The target is a transcriptional regulator from a Chloroflexota bacterium, possibly just one domain of it.

Target sequence: MRRPAYNRTDFDHFARVLIGRWEFAVELQARWESFDGEQHAVLTEDWPVNNDIHQNLADYVAGHELTEDQEAQWSKLNKLVAEHTEALRKMGYRVRIPKVGKERAVA

Starting antibody Fv, numbered sequentially along each chain: VH: EVQLVESGGGLVQPGGSLRLSCAASGFTLNYYPMHWVRQAPGKGLEWVAYIYAFFNKKDYADSVKGRFTISADTSKNTAYLQMNSLRAEDTAVYYCARKLDEDYAYPAGAFEYWGQGTLVTVSS VL: DIQMTQSPSSLSASVGDRVTITCRASQDIFPFLAWYQQKPGKAPKLLIYSADTLQSGVPSRFSGSGSGTDFTLTISSLQPEDFATYYCQQGLTIRRTFGQGTKVEIK

All structures here come from modelling, and every effect on binding is a prediction drawn from them, not a measurement.

## Step 1: Heavy 54

Heavy F54, in CDR-H2, rests against target Y6 and F14. What does F54->W do?

Result: A large predicted gain, and this design becomes the template. Tryptophan keeps those contacts and adds target R3 and D10, probably because its broader ring covers more surface.

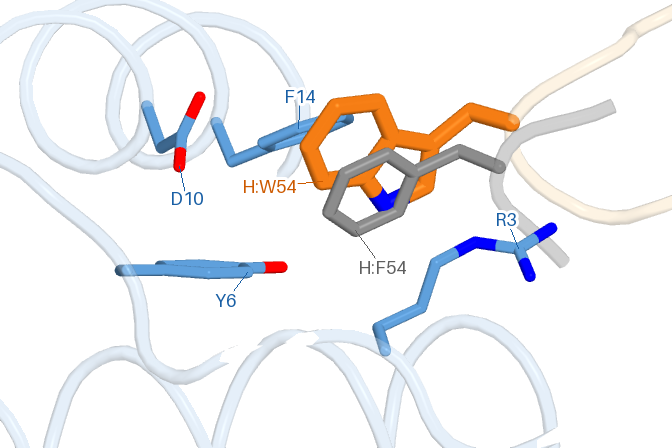
Heavy F54->W beside target R3, Y6, D10 and F14, with the old side chain gray, the new one orange and the target's residues blue. Here and below, any dashes link polar atoms that lie close in one sampled model; the discussion ignores those that don't recur across predictions.

## Step 2: Heavy 32

Heavy Y32, in CDR-H1, lies against target H13. How does Y32->S fare?

Result: It is computed to be unfavorable. Serine seems too short to hold a contact with the histidine, and light D28 also leaves target R31.

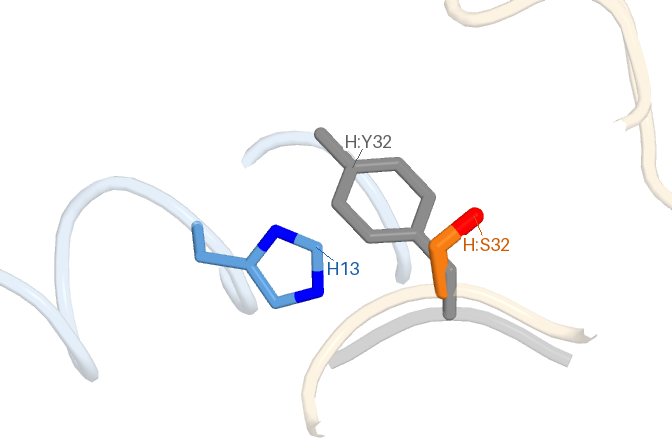
Heavy Y32->S with target H13.

## Step 3: Heavy 54 again

Heavy W54 touches target R3, Y6, D10 and F14. What happens with W54->Y?

Result: A large predicted loss, so tryptophan stays. Tyrosine misses target D10, as phenylalanine did, suggesting that a single ring cannot span this patch.

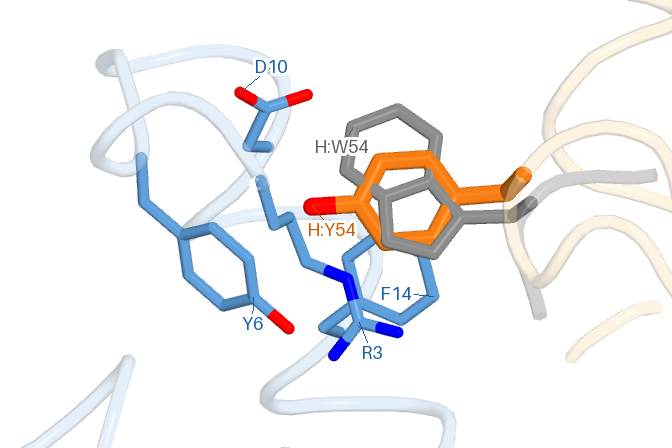
Heavy W54->Y with target R3, Y6, D10 and F14.

## Step 4: Heavy 106, light 30 and 92

Heavy Y106 grazes target R21 and F24, light F30 makes a backbone hydrogen bond to target R31, and light L92 meets target F24 and F35. What about heavy Y106->R with light F30->M and L92->Y?

Result: The set is predicted to be harmful. Heavy R106 only brushes target F24, light M30 trades the hydrogen bond for packing on target L28 and R31, and light Y92 turns to target Q39. Light D28 loses target R31. Reduced hydrophobic packing at position 92 may contribute.

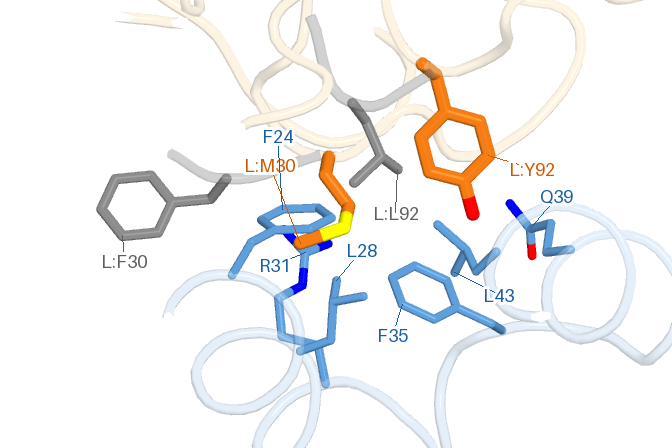
Light L92->Y and F30->M with target F24, L28, R31, F35, Q39 and L43.

## Step 5: Heavy 52 and 55

In CDR-H2, heavy Y52 skims target F14, V17 and R21, while heavy F55 sits against target F14, V49 and I53. Where do Y52->G and F55->L lead?

Result: To a large predicted loss. Neither new residue holds a contact, and gains at target D46 and Q39 do not compensate. Removing both rings probably leaves a hydrophobic patch uncovered.

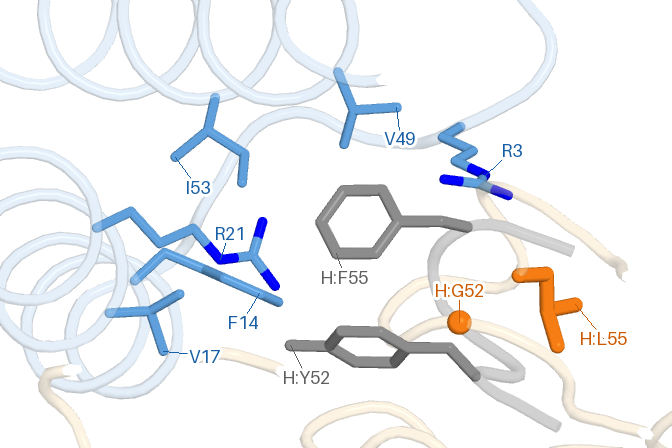
Heavy F55->L and Y52->G with target R3, F14, V17, R21, V49 and I53.

## Step 6: Heavy 52 alone

The template's heavy Y52 lightly touches target F14, V17 and R21. What is the effect of Y52->F, which removes only the hydroxyl?

Result: It is computed to be unfavorable. Phenylalanine grazes only target R21. The hydroxyl, which bonded to R21 in the starting model, may supply useful reach or polarity.

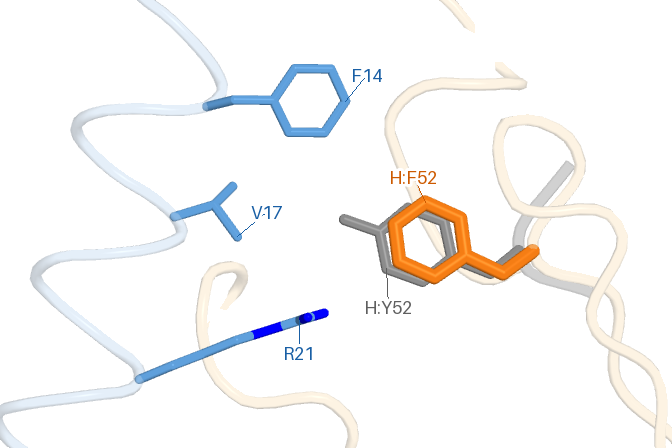
Heavy Y52->F with target F14, V17 and R21.

## Step 7: Heavy 107 and light 31

Heavy P107, in CDR-H3, has no stable contact, and light P31, in CDR-L1, touches target E27. What follows from heavy P107->V and light P31->A?

Result: A large predicted loss, with a shifted pose. Valine skims target R21 and D46, alanine holds no contact, and the light chain gives up contacts with target F24 and R31. Either proline may help shape its loop.

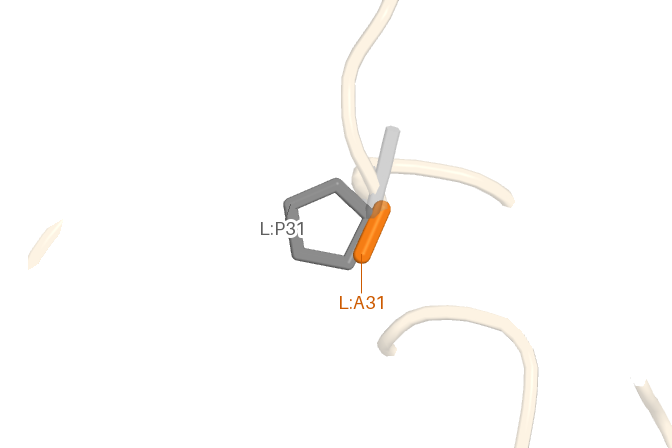
Light P31->A, with the old binder overlaid on the new pose and no target residue near enough to draw.

## Step 8: Light 31 alone

Light P31 leans on target E27. How does P31->Y compare?

Result: It is predicted to be harmless, but the template stays. Tyrosine packs on and hydrogen-bonds to target E27, while light F30 loses its bond to target R31, perhaps an even trade. Proline is evidently not essential here.

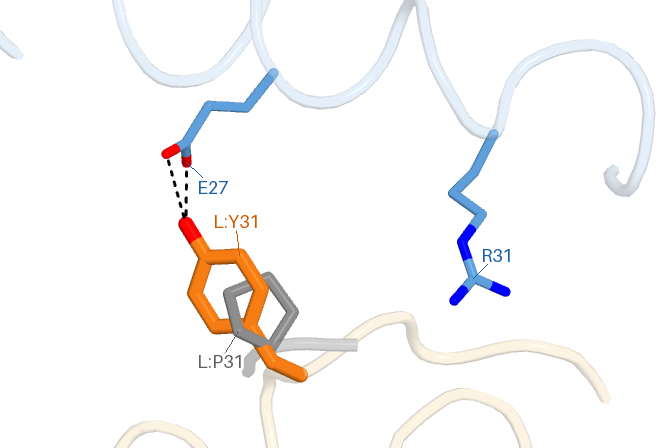
Light P31->Y with target E27 and R31.

## Step 9: Heavy 32, light 92 and 93

Heavy Y32 contacts target H13. In CDR-L3, light L92 contacts target F24 and F35, and light T93 grazes target Q39. What do heavy Y32->F, light L92->F and light T93->M do together?

Result: They are computed to be neutral and are not kept. Heavy F32 retains target H13, light F92 adds target L28 and L43, and light M93 reaches target V42. Hydrogen bonds form to target R16 and Q39, while light F30's bond to target R31 disappears. The extra contacts bring no net predicted benefit.

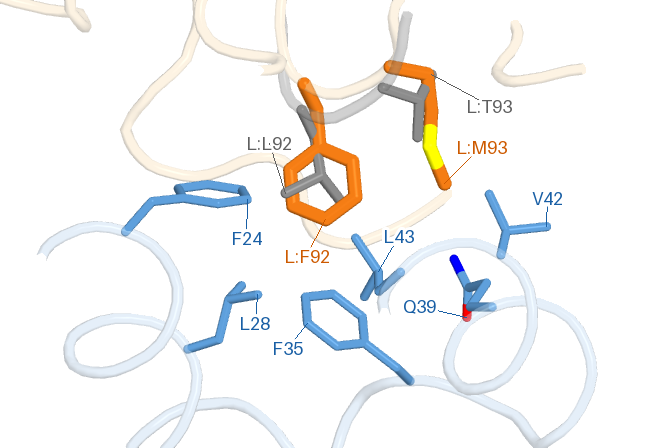
Light L92->F and T93->M with target F24, L28, F35, Q39, V42 and L43.

## Step 10: Heavy 55 and light 28

Heavy F55 covers target F14, V49 and I53, and light D28 forms a salt bridge with target R31. What comes of heavy F55->N and light D28->E?

Result: A large predicted loss, with no reliable pose to inspect. Glutamate preserves the charge, so polar asparagine facing a hydrophobic patch is the likelier, though unproven, cause.

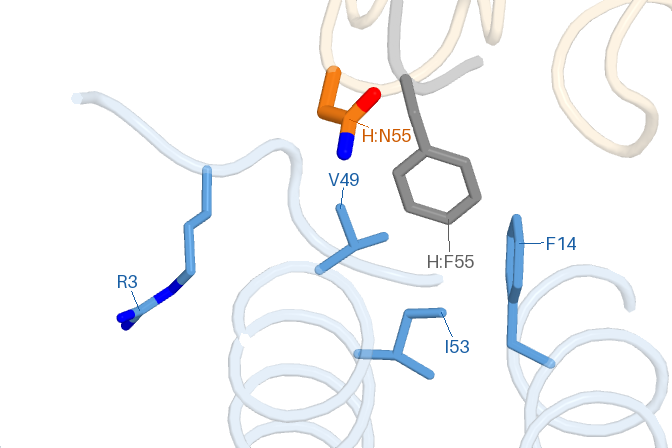
Heavy F55->N with target R3, F14, V49 and I53.

## Step 11: Heavy 31 and light 32

Heavy Y31, in CDR-H1, nestles against target T9, D10, H13 and F14, hydrogen-bonding to D10 and, through its backbone, to H13. Light F32 meets target F24. How do heavy Y31->V and light F32->G fare?

Result: The pair is computed to be strongly unfavorable. Valine keeps target H13 and F14 but loses T9 and D10, and glycine holds no contact. Both missing rings may matter.

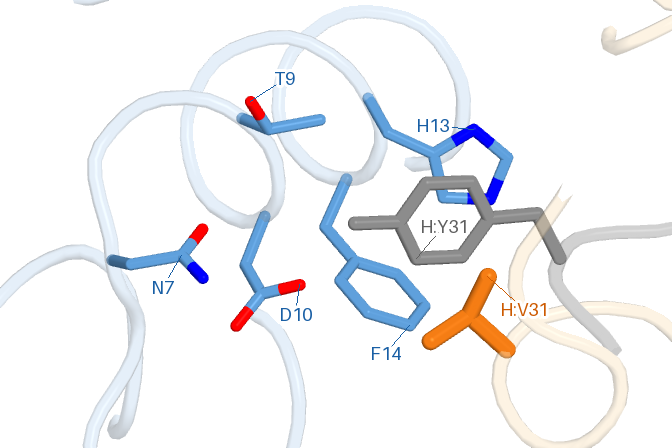
Heavy Y31->V with target N7, T9, D10, H13 and F14.

## Step 12: Heavy 104

Heavy Y104, in CDR-H3, touches target H13 and V17. What does Y104->D change?

Result: It is predicted to be harmless and is not adopted. Aspartate has no lasting contact, while light Q27 gains a hydrogen bond to target Q39. This ring appears dispensable.

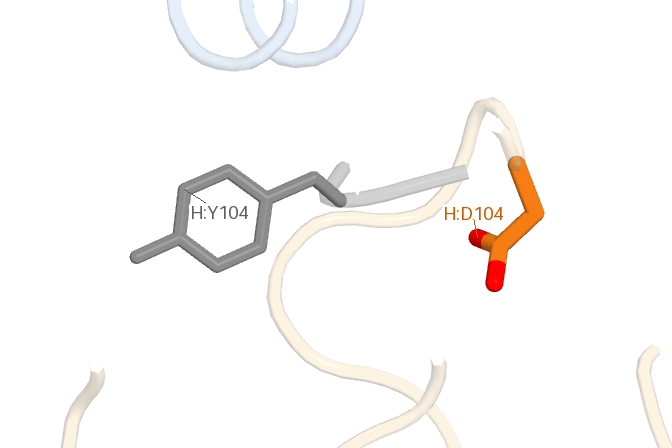
Heavy Y104->D, with the old binder overlaid on the new pose and no target residue near enough to draw.

## Step 13: Heavy 108 and light 27

Heavy A108 brushes target F24, and light Q27 rests on target Q39. What about heavy A108->L with light Q27->R?

Result: No clear predicted change, so the template stands. Leucine grazes target L43, and arginine adds salt bridges to target D36 and E38. These may be offset by light D28 leaving target R31 and light L92 leaving target F24 and F35.

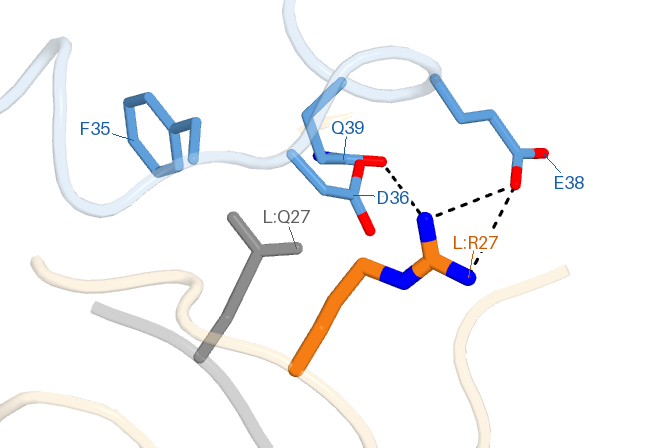
Light Q27->R with target F35, D36, E38 and Q39.

## Step 14: Heavy 105 and 107, light 32

Heavy A105 touches target G20, heavy P107 has no stable contact, and light F32 meets target F24. What happens with heavy A105->S, heavy P107->F and light F32->Y?

Result: The set is predicted to be helpful and becomes the template. Serine loses its contact, but heavy F107 joins light Y32 against target F24. That tyrosine also hydrogen-bonds to target E27, and light Q27 to target Q39. Added aromatic packing and polar pairing are plausible reasons, though no replacement can be credited alone.

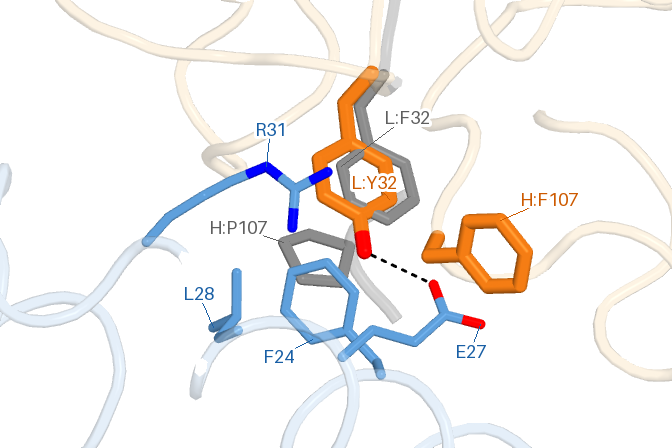
Light F32->Y and heavy P107->F with target F24, E27, L28 and R31.

## Step 15: Heavy 31, 32 and 107

Heavy Y31 engages target T9, D10, H13 and F14, heavy Y32 touches target H13, and heavy F107 meets target F24. How do Y31->I, Y32->W and F107->L compare?

Result: They bring a large predicted loss. Tryptophan keeps target H13, but leucine holds no contact. Isoleucine, which has no hydroxyl, loses target T9 and D10, and heavy W54 also leaves D10. Weaker anchoring around that aspartate probably contributes.

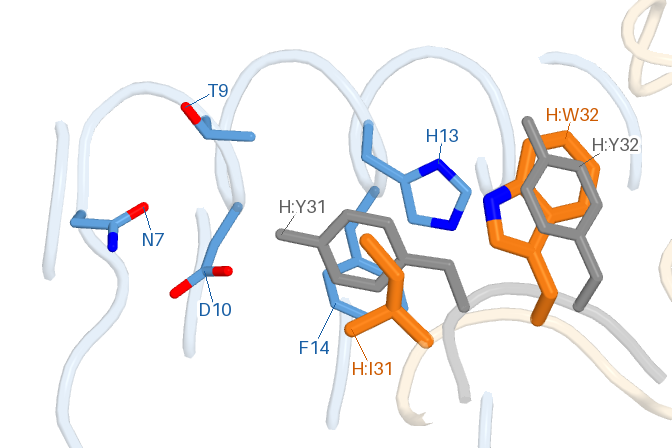
Heavy Y31->I and Y32->W with target N7, T9, D10, H13 and F14.

## Step 16: Heavy 52 and light 93

Heavy Y52 skims target F14, V17 and R21, and light T93 skims target Q39 and V42. What do heavy Y52->W and light T93->I do?

Result: A predicted gain, and both enter the template. Tryptophan settles on target V17 and isoleucine on target V42. Larger hydrophobic surfaces seem to firm up glancing contacts, though their separate shares are unknown.

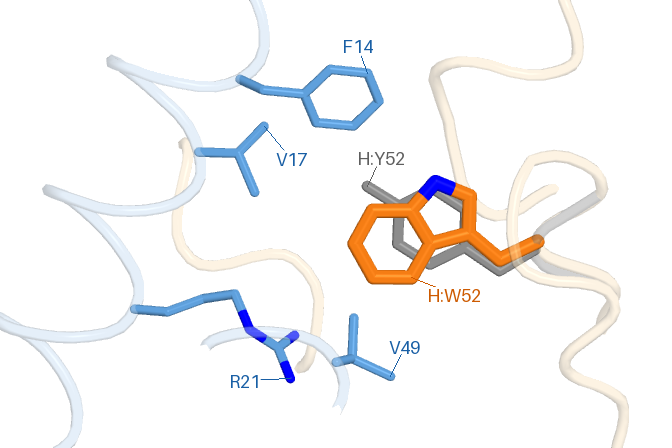
Heavy Y52->W with target F14, V17, R21 and V49.

## Step 17: Heavy 31 and 107, light 92

Heavy Y31 hydrogen-bonds to target D10 and H13 beside T9 and F14. Heavy F107 now rests on target R21, and light L92 on target F24 and L43. What follows from heavy Y31->D, heavy F107->L and light L92->I?

Result: The combination is computed to be strongly unfavorable. Aspartate keeps only target H13, possibly repelled by target D10, which heavy W54 also loses. Leucine retains target R21. Light I92 swaps target L43 for L28, R31 and F35, while light I93 slides from target V42 to L43.

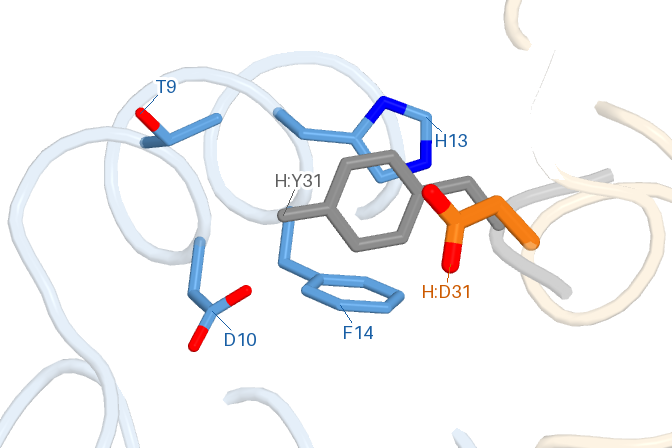
Heavy Y31->D with target T9, D10, H13 and F14.

## What this target wants

The best design is the template from step 16, a large predicted gain over the start, with a confidently modelled interface. It carries heavy Y52->W, F54->W, A105->S and P107->F, plus light F32->Y and T93->I.

Final sequence: VH: EVQLVESGGGLVQPGGSLRLSCAASGFTLNYYPMHWVRQAPGKGLEWVAYIWAWFNKKDYADSVKGRFTISADTSKNTAYLQMNSLRAEDTAVYYCARKLDEDYSYFAGAFEYWGQGTLVTVSS VL: DIQMTQSPSSLSASVGDRVTITCRASQDIFPYLAWYQQKPGKAPKLLIYSADTLQSGVPSRFSGSGSGTDFTLTISSLQPEDFATYYCQQGLIIRRTFGQGTKVEIK

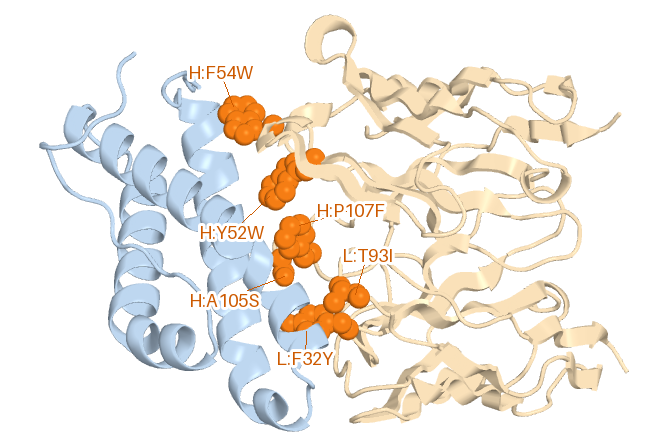
The final complex, with the target pale blue, the binder pale orange and side chains that differ from the start as orange spheres.

The predictions favor large aromatics on the heavy chain. The clearest case is heavy W54, against target Y6, D10 and F14. Heavy Y31 supplies both a ring and hydrogen bonds to target D10, heavy 32 suits a ring against target H13, and heavy F55 covers target F14, V49 and I53. Heavy W52 and F107, both introduced alongside other replacements, meet target V17 and R21.

On the light chain, the favored design places Y32, L92 and I93 against hydrophobic target F24, V42 and L43. Polar partners complete the interface: heavy K57 with target D46, light Q27 with target Q39, and the light F30 backbone with target R31.

The predictions argue against shrinking heavy 32, 52 or 54. Every design that replaces heavy Y31 or F55 also shows a large predicted loss, though always with other changes present. Heavy 104 and light 31 look more tolerant, and new salt bridges or hydrogen bonds may bring no predicted gain when existing contacts are given up.